Researcher: The binder covers a mostly helical patch and an adjoining loop on a tetratricopeptide repeat group 5 domain-containing protein from Verrucomicrobiota.

The target sequence is MTDTSETPAWKEELDIIVGARHGGQIDHVLDLLKKFDERFPKVAEINYQIAWTCDVLGKEAEALPYYEKAVALGLSENELAGALIGLGSTLRSLGHYDRAIKVLRSALAQFPDNREFEVFLAMALHGAGQNTEAMKLLLTTIADTTEDPGLTTYQRAIRFHASKL

The starting 68-residue minibinder is DDDDDDDDDESESERRERQRLYREYFSAIEDFLEAAANGGDPQDLAELRRLIRELYDSLMRLGKFPKF

Folding the sequences together gives this model.
């Protein structure tokens, strides 16, 4: 009902703001996004873009609540996988390893074909001191995804040894 | 005389033009957002949209516009 046959006005405005990140004044873009969020406070995608822009600026602590809000408001599948990577990686960078593991395990269960979740999960596991599980996961991911001729030669051996950790 | 064959060989004239285009680009974006927020005329919004695109394309042609 609220949507017409045309793209909603907030989506076009958001795309213009996001496009300006190419302009190299990322701090200015973040300010524009925050003002835009005030006009449309329940749009998950705006919060996701704020979080991502904070990450680009190296402001992980600031990014975290925006990632959490974006996920809570509900993202499309196209955006959700990226947001969960961002959330998990941000949690790990801030030392919240148990939370990062929980988020990334849930994301991997929801998106089993997105093998990047395995890599970020392994990093969070390592941060938490669960090094055997992290190594097993990475070796399995490498064996499953490699196209390098040398690694392919040892693919079965890598899988075997990973299973024995 | 071409002393700078490296990737940082922007002339003074090119730097001044790039900085001017940046200011116009962000100014046009701010004008668009303000007009959209205040129920601006669709034709004015369309003209601002075109201006924003032209400024973006000009910045991309100069090769100094960061890419993501």
């Amino acid at each position: 009902m609220t949507d017409t046959s045309e793209t909603p006005a907030w989506k076009e405005e958001l795309d213009i703001i996001v496009g300006a990140r190419h302009g190299g004044q990322i701090d200015h873009v973040l300010d524009l996004l925050k003002k835009f969020d005030e006009r449309f406070p329940k749009v998950a995608e705006i919060n996701y873009q704020i979080a991502w822009t904070c990450d680009v600026l190296g402001k992980e602590a600031e990014a975290l609540p925006y990632y959490e809000k974006a996920v809570a408001l509900g993202l499309s599948e196209n955006e959700l996988a990226g947001a969960l990577i961002g959330l998990g990686s941000t949690l790990r960078s801030l030392g919240h390893y148990d939370r990062a593991i929980k988020v990334l395990r849930s994301a991997l269960a929801q998106f089993p074909d997105n093998r990047e979740f395995e890599v970020f999960l392994a990093m969070a596991l390592h941060g938490a001191g669960q090094n055997t599980e992290a190594m097993k996961l990475l070796l399995t991911t490498i064996a499953d995804t490699t196209e390098d001729p040398g690694l392919t030669t040892y693919q079965r051996a890598i899988r075997f040894h990973a299973s024995k950790l | 005389d071409d002393d700078d064959d490296d990737d940082d060989d922007e002339s003074e004239s090119e730097r001044r033009e790039r900085q001017r285009l940046y200011r116009e680009y962000f100014s046009a974006i701010e004008d668009f957002l303000e007009a959209a927020a205040n129920g601006g005329d669709p034709q004015d919004l369309a003209e601002l949209r075109r201006l924003i695109r032209e400024l973006y394309d000009s910045l991309m042609r100069l090769g100094k516009f960061p890419k993501f």

How do they meet?

Modeller: Every structure and outcome here is a prediction, with no binding measured. The binder's first helix lays Tyr25, Phe26, Ile29, Phe32 and Leu33 across a stretch that includes the target's Ile16, Ile17 and Ala20. Its second helix reaches target Glu12 and His22.

Researcher: The first candidate makes the binder swaps E30Y, L33W, R49K and F68Y. Glu30 hydrogen-bonds to target His28, Leu33 touches target Glu13 and Ile17, Arg49 forms a salt bridge with target Glu12, and Phe68 meets target Arg21, His22 and Ile26. What happens?

Modeller: It badly underperforms the start in silico, with no reliable placement on the target. Tryptophan may crowd the leucine's space, but four contacts are disturbed together.

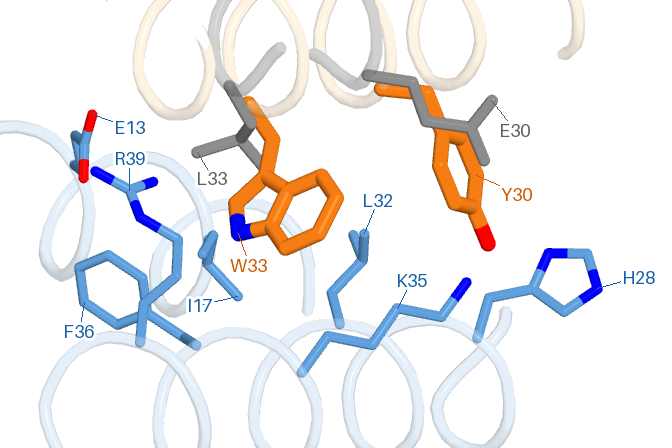
L33W and E30Y near target Glu13, Ile17 and His28, with old side chains gray, new ones orange and target residues blue. Throughout, dashed lines are the polar contacts of just the one model drawn; only those that persist from model to model count as bonds in the text.

Researcher: What about A36R, Y56W and K64R? Ala36 touches target Glu13, Tyr56 hydrogen-bonds to target His22, and Lys64 has no lasting contact.

Modeller: The predicted effect is strongly negative, and the binding mode is uncertain. Losing the tyrosine hydroxyl could contribute.

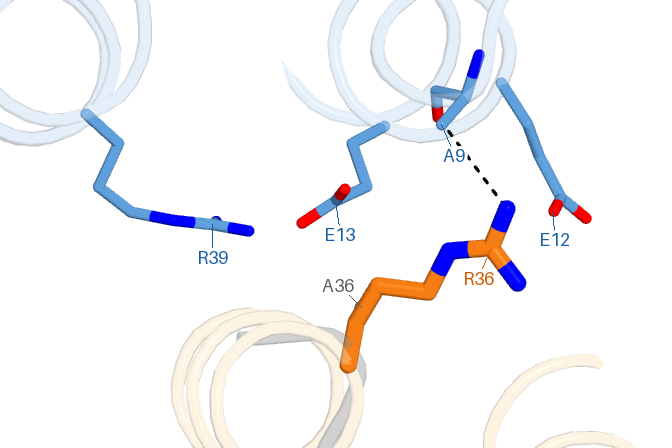
A36R beside target Glu12, Glu13 and Arg39.

Researcher: And Y22R with F65M? Both aromatics rest on target Gly23, and Phe65 also meets target His22.

Modeller: This is predicted to bind better and becomes the current lead. Arg22 hydrogen-bonds to the target's Gly23 backbone and lies against its Gln25, while Met65 keeps the His22 contact. Binder Tyr56 loses its hydrogen bond, and Pro66 leaves target Gly23. Glycine leaves backbone accessible, which may suit a long donor like arginine, though the swaps are not separated.

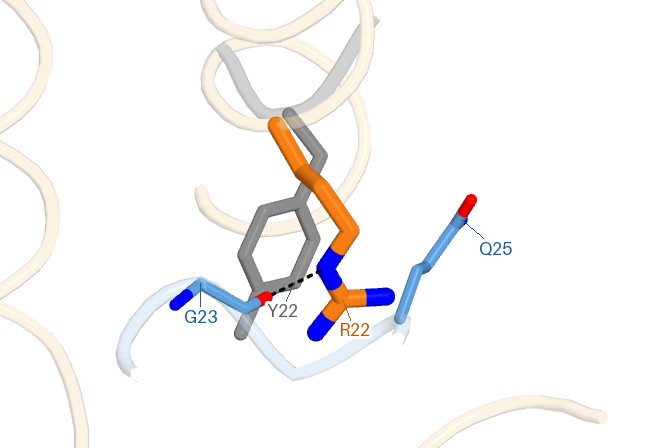
Y22R with target Gly23 and Gln25.

Researcher: On that lead, consider D4A, D31A, A36K and F68V. Neither aspartate holds a contact, Ala36 touches target Glu13, and Phe68 now meets target Arg21, His22, Trp52 and Val56.

Modeller: The candidate outperforms the lead in silico, so all four carry forward. Lys36 still touches Glu13, which binder Phe32 leaves, and Val68 keeps only Arg21 and Val56. Added contact doesn't explain the gain. Removing two acids and adding a lysine may ease repulsion from the target's glutamates.

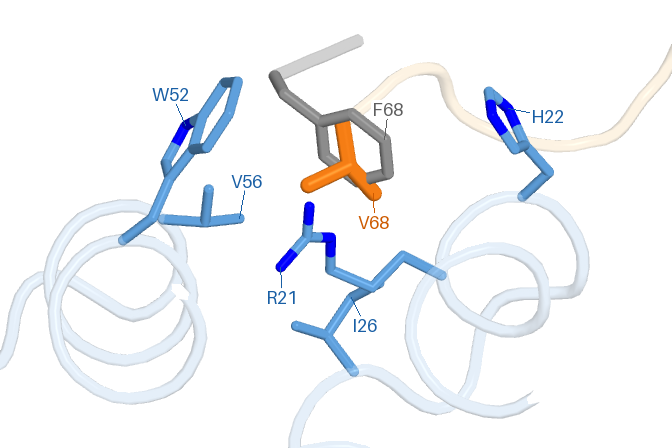
F68V among target Arg21, His22, Ile26, Trp52 and Val56.

Researcher: How do L59H and P66K fare? Leu59 has no regular target partner, and Pro66 rests on target Gly24.

Modeller: They are predicted to diminish binding. Neither new residue engages the target, and binder Met65 comes away from target His22 and Gly23. A polar histidine may unsettle the second helix's packing.

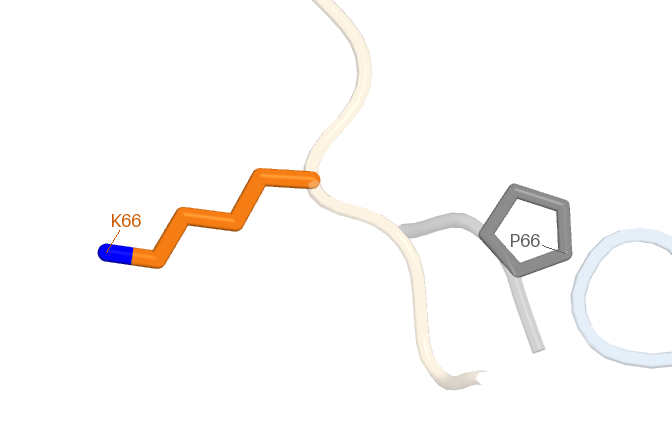
P66K, with the old binder laid onto the new pose and no target residue near enough to draw.

Researcher: Suppose L59H comes with R50A and K67P, all at positions without a stable target contact.

Modeller: That is predicted to bind much worse. His59 only grazes target Gly23, and binder Arg22 loses its backbone hydrogen bond. Both candidates with His59 decline, which makes it a suspect, though proline could also distort the tail.

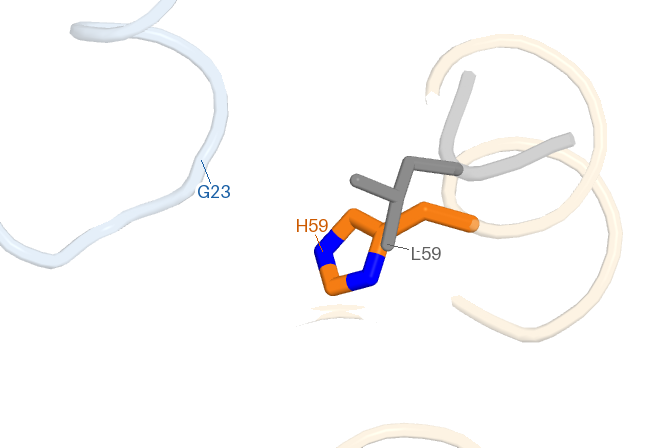
L59H beside target Gly23.

Researcher: What of K36Y, A37D and I52V? The old residues touch target Glu13, Arg39 and Ile16, respectively.

Modeller: The set falls far short of the lead in silico, leaving no trustworthy pose. Aspartate might pair with Arg39, but the swaps also make the binder more negative near acidic residues and trim its cover of Ile16.

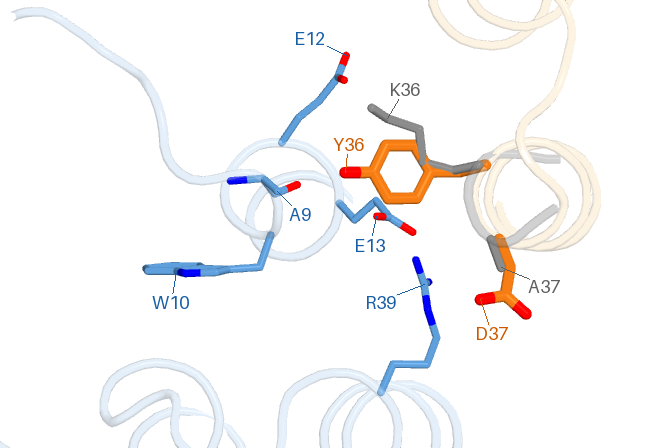
K36Y and A37D near target Glu12, Glu13 and Arg39, with the variant laid onto the earlier design's pose.

Researcher: Take R22W, K36R, M65F and V68F. On the target, Arg22 bonds to Gly23 and touches Gln25, Lys36 meets Glu13, Met65 now covers His22 and Gly23, and Val68 meets Arg21 and Val56.

Modeller: The predicted effect is heavily negative. Trp22 touches Gly23 without the hydrogen bond, Phe65 keeps the methionine's partners, and Phe68 trades Arg21 for target Ile26. Arg36 gains a salt bridge to Glu13, but that evidently cannot offset the rest, perhaps too much aromatic bulk around the loop.

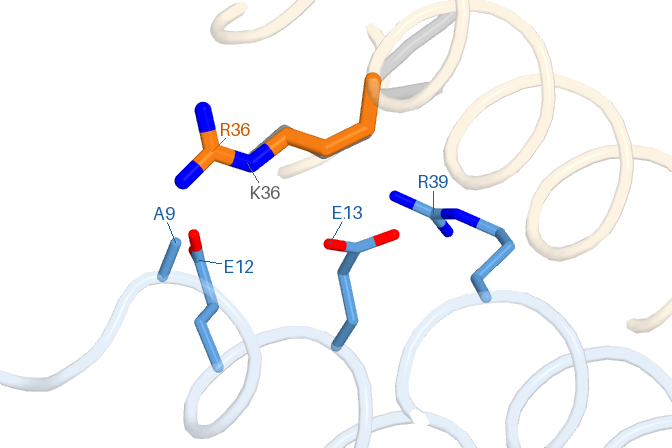
K36R with target Glu12, Glu13 and Arg39.

Researcher: And D1N, I29F and M65Q? Asp1 has no fixed partner, Ile29 sits on target Ile16, and Met65 on target His22 and Gly23.

Modeller: They are predicted to diminish binding sharply, and no convincing complex emerges. Phenylalanine may be too large for the hydrophobic center, or glutamine too polar to replace methionine.

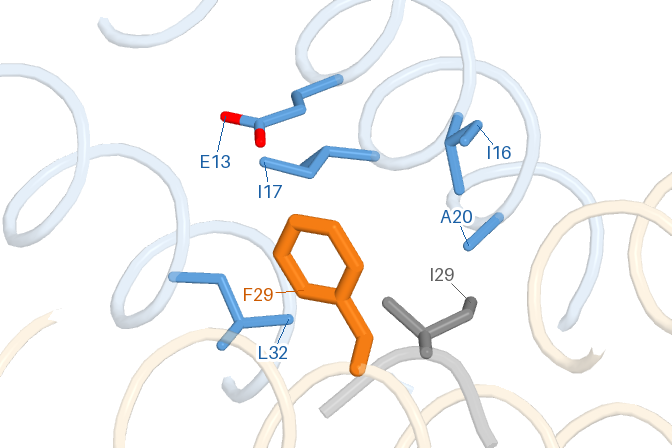
I29F facing target Ile16, Ile17 and Ala20.

Researcher: R22Y and K36A restore two starting residues, replacing the arginine bonded to target Gly23 and the lysine on target Glu13. What follows?

Modeller: The pair underperforms in silico. Tyr22 touches target Gln25 but makes no backbone bond. Ala36 still meets Glu13, as does binder Phe32 again. This suggests that at least one of the two basic residues helps.

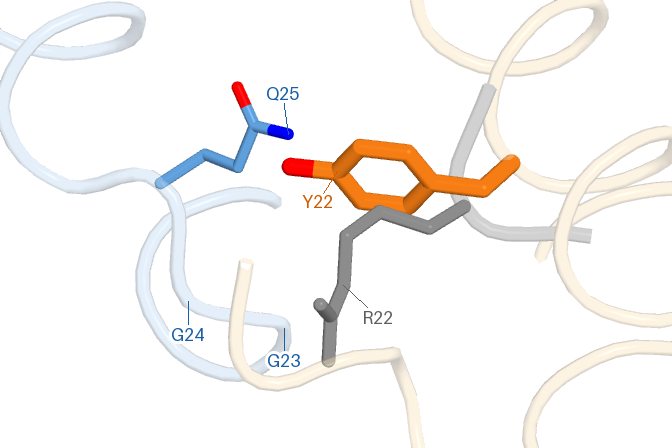
R22Y beside target Gly23, Gly24 and Gln25.

Researcher: How about D1S, E47D, M60A and P66K? Asp1 and Glu47 hold no target contact, Met60 brushes target His22, and Pro66 rests on target Gly24.

Modeller: Predicted binding is essentially unchanged, so the lead stays. Ala60 lets go of His22, Lys66 skims it, and binder Phe26 loses target Leu32. These marginal contacts seem to count for little, or their effects cancel.

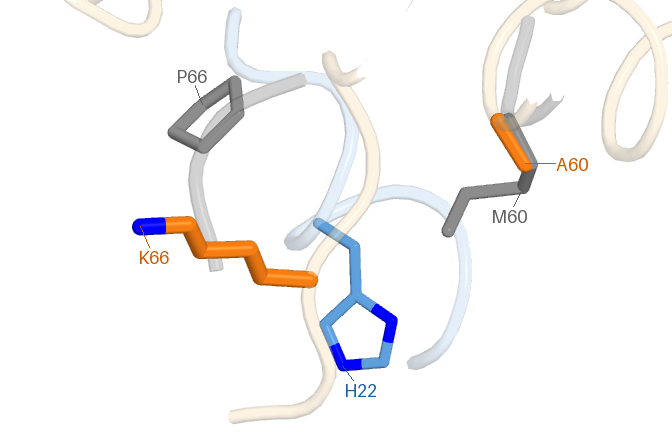
P66K and M60A near target His22, with the old binder laid onto the new pose.

Researcher: What if P66K, replacing that Gly24 contact, comes with E12P, where the binder's glutamate has no steady partner?

Modeller: The predicted effect is about neutral, and neither is kept. Pro12 stays off the target, while Lys66 makes a backbone-to-backbone hydrogen bond with target His22. Proline lacks an amide hydrogen, so replacing it opens up backbone bonding, here without a net gain.

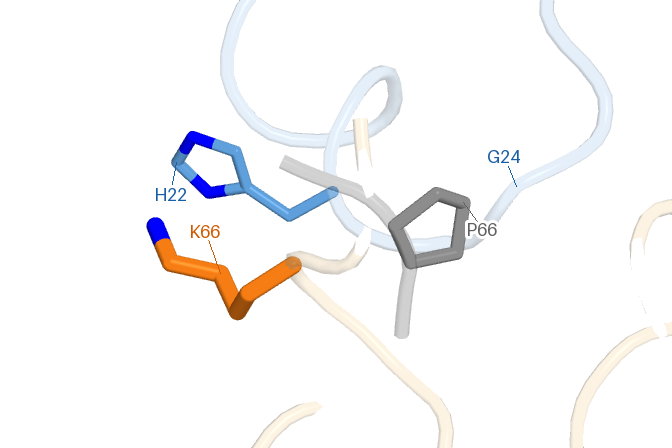
P66K with target His22 and Gly24.

Researcher: Consider R22K, R49L, I52V and P66V. On the target, Arg22 bonds to Gly23, Arg49 pairs with Glu12, Ile52 touches Ile16, and Pro66 touches Gly24.

Modeller: This is predicted to bind far worse, and its position on the target is unresolved. Leucine cannot keep the salt bridge, a plausible cost among several.

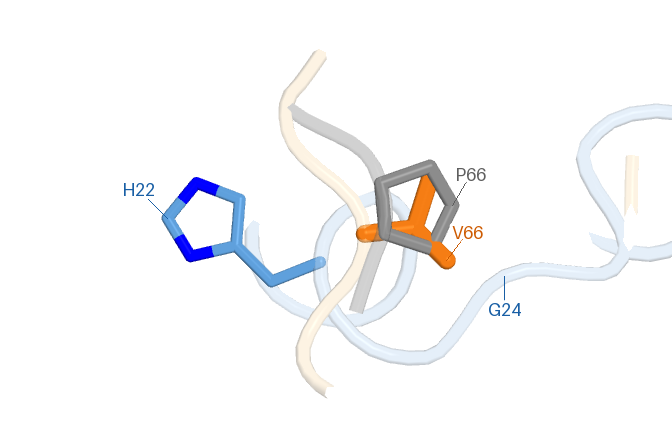
P66V near target His22 and Gly24.

Researcher: And Y25L, K36H and V68Q? Tyr25 covers target Ala20, Lys36 meets target Glu13, and Val68 meets target Arg21 and Val56.

Modeller: In silico it underperforms by a wide margin, with no dependable geometry. Leucine may cover the small alanine less fully, and histidine is mostly uncharged at neutral pH.

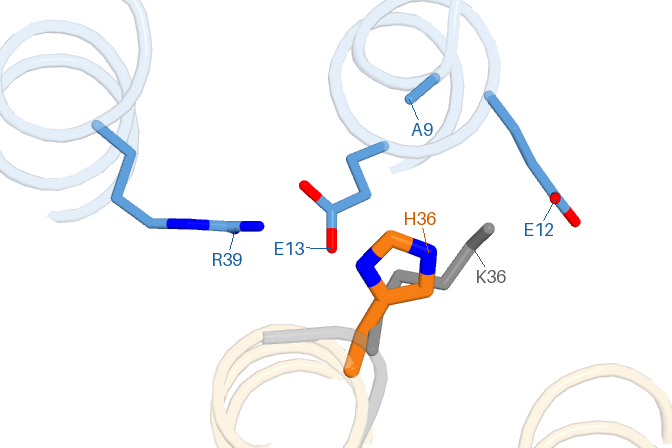
K36H beside target Glu12, Glu13 and Arg39.

Researcher: What about D3K, L33Y, I52L and P66A? On the target, Asp3 grazes Gln25, Leu33 touches Glu13 and Ile17, Ile52 touches Ile16, and Pro66 touches Gly24.

Modeller: A large loss of binding is predicted, again without a credible pose. Both candidates with an aromatic at binder position 33 fare this way, hinting at limited room, though neither isolates it.

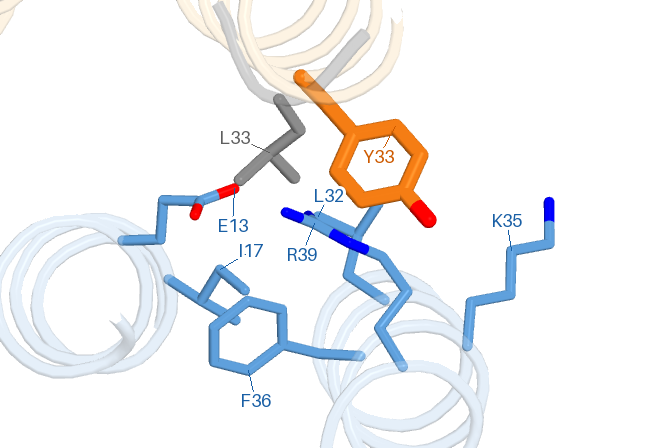
L33Y near target Glu13, Ile17 and Leu32, with the variant laid onto the earlier design's pose.

Researcher: How do E17L, L45I and P66K do? Of the old residues, only Pro66 keeps a target contact, with Gly24.

Modeller: They are predicted to boost binding and become the current lead. None of the new residues holds a target contact. Binder Phe32 regains target Glu13 and Met65 loses target His22, which hardly explains the gain. P66K also appears in neutral and weaker candidates, so the benefit may come from shedding another acid or from better packing within the binder.

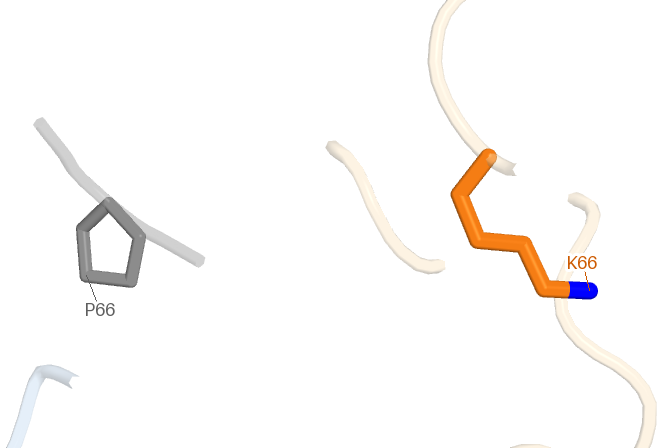
P66K, with the old binder laid onto the new pose and no target residue within drawing range.

Researcher: Which design is best overall?

Modeller: That one, carrying D4A, E17L, Y22R, D31A, A36K, L45I, F65M, P66K and F68V. It is predicted to bind far better than the start, with a confidently modelled interface.

Its sequence is DDDADDDDDESESERRLRQRLRREYFSAIEAFLEAKANGGDPQDIAELRRLIRELYDSLMRLGKMKKV

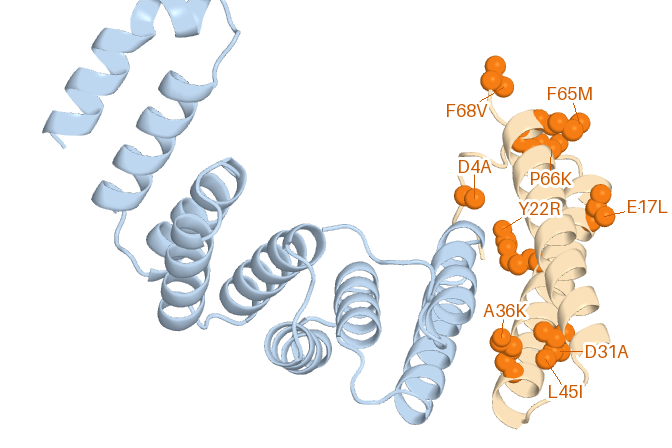
The final complex, with the target pale blue, the binder pale orange and side chains that differ from the start as orange spheres.

Researcher: So what does this target want from a binder?

Modeller: The predictions favor a hydrophobic center, with binder aromatics at 25, 26 and 32 and aliphatic side chains at 29, 33 and 52, covering target Ile16, Ile17, Ala20 and their neighbors. At the acidic edge they favor positive charge: binder Lys36 and Arg49 both form salt bridges with target Glu12 in the final model. Hydrogen bonds complete the rim, from binder Arg22 to the target's Gly23 backbone, Glu30 to its His28, and Tyr56 to its His22. Fewer spare acids on the binder also seem helpful.

The predictions disfavor aromatics at binder positions 22, 29 and 33, histidine at 59, changes to Ile52, and giving up the positive charge at 36 or 49. Since swaps always come in groups, these preferences remain inferences.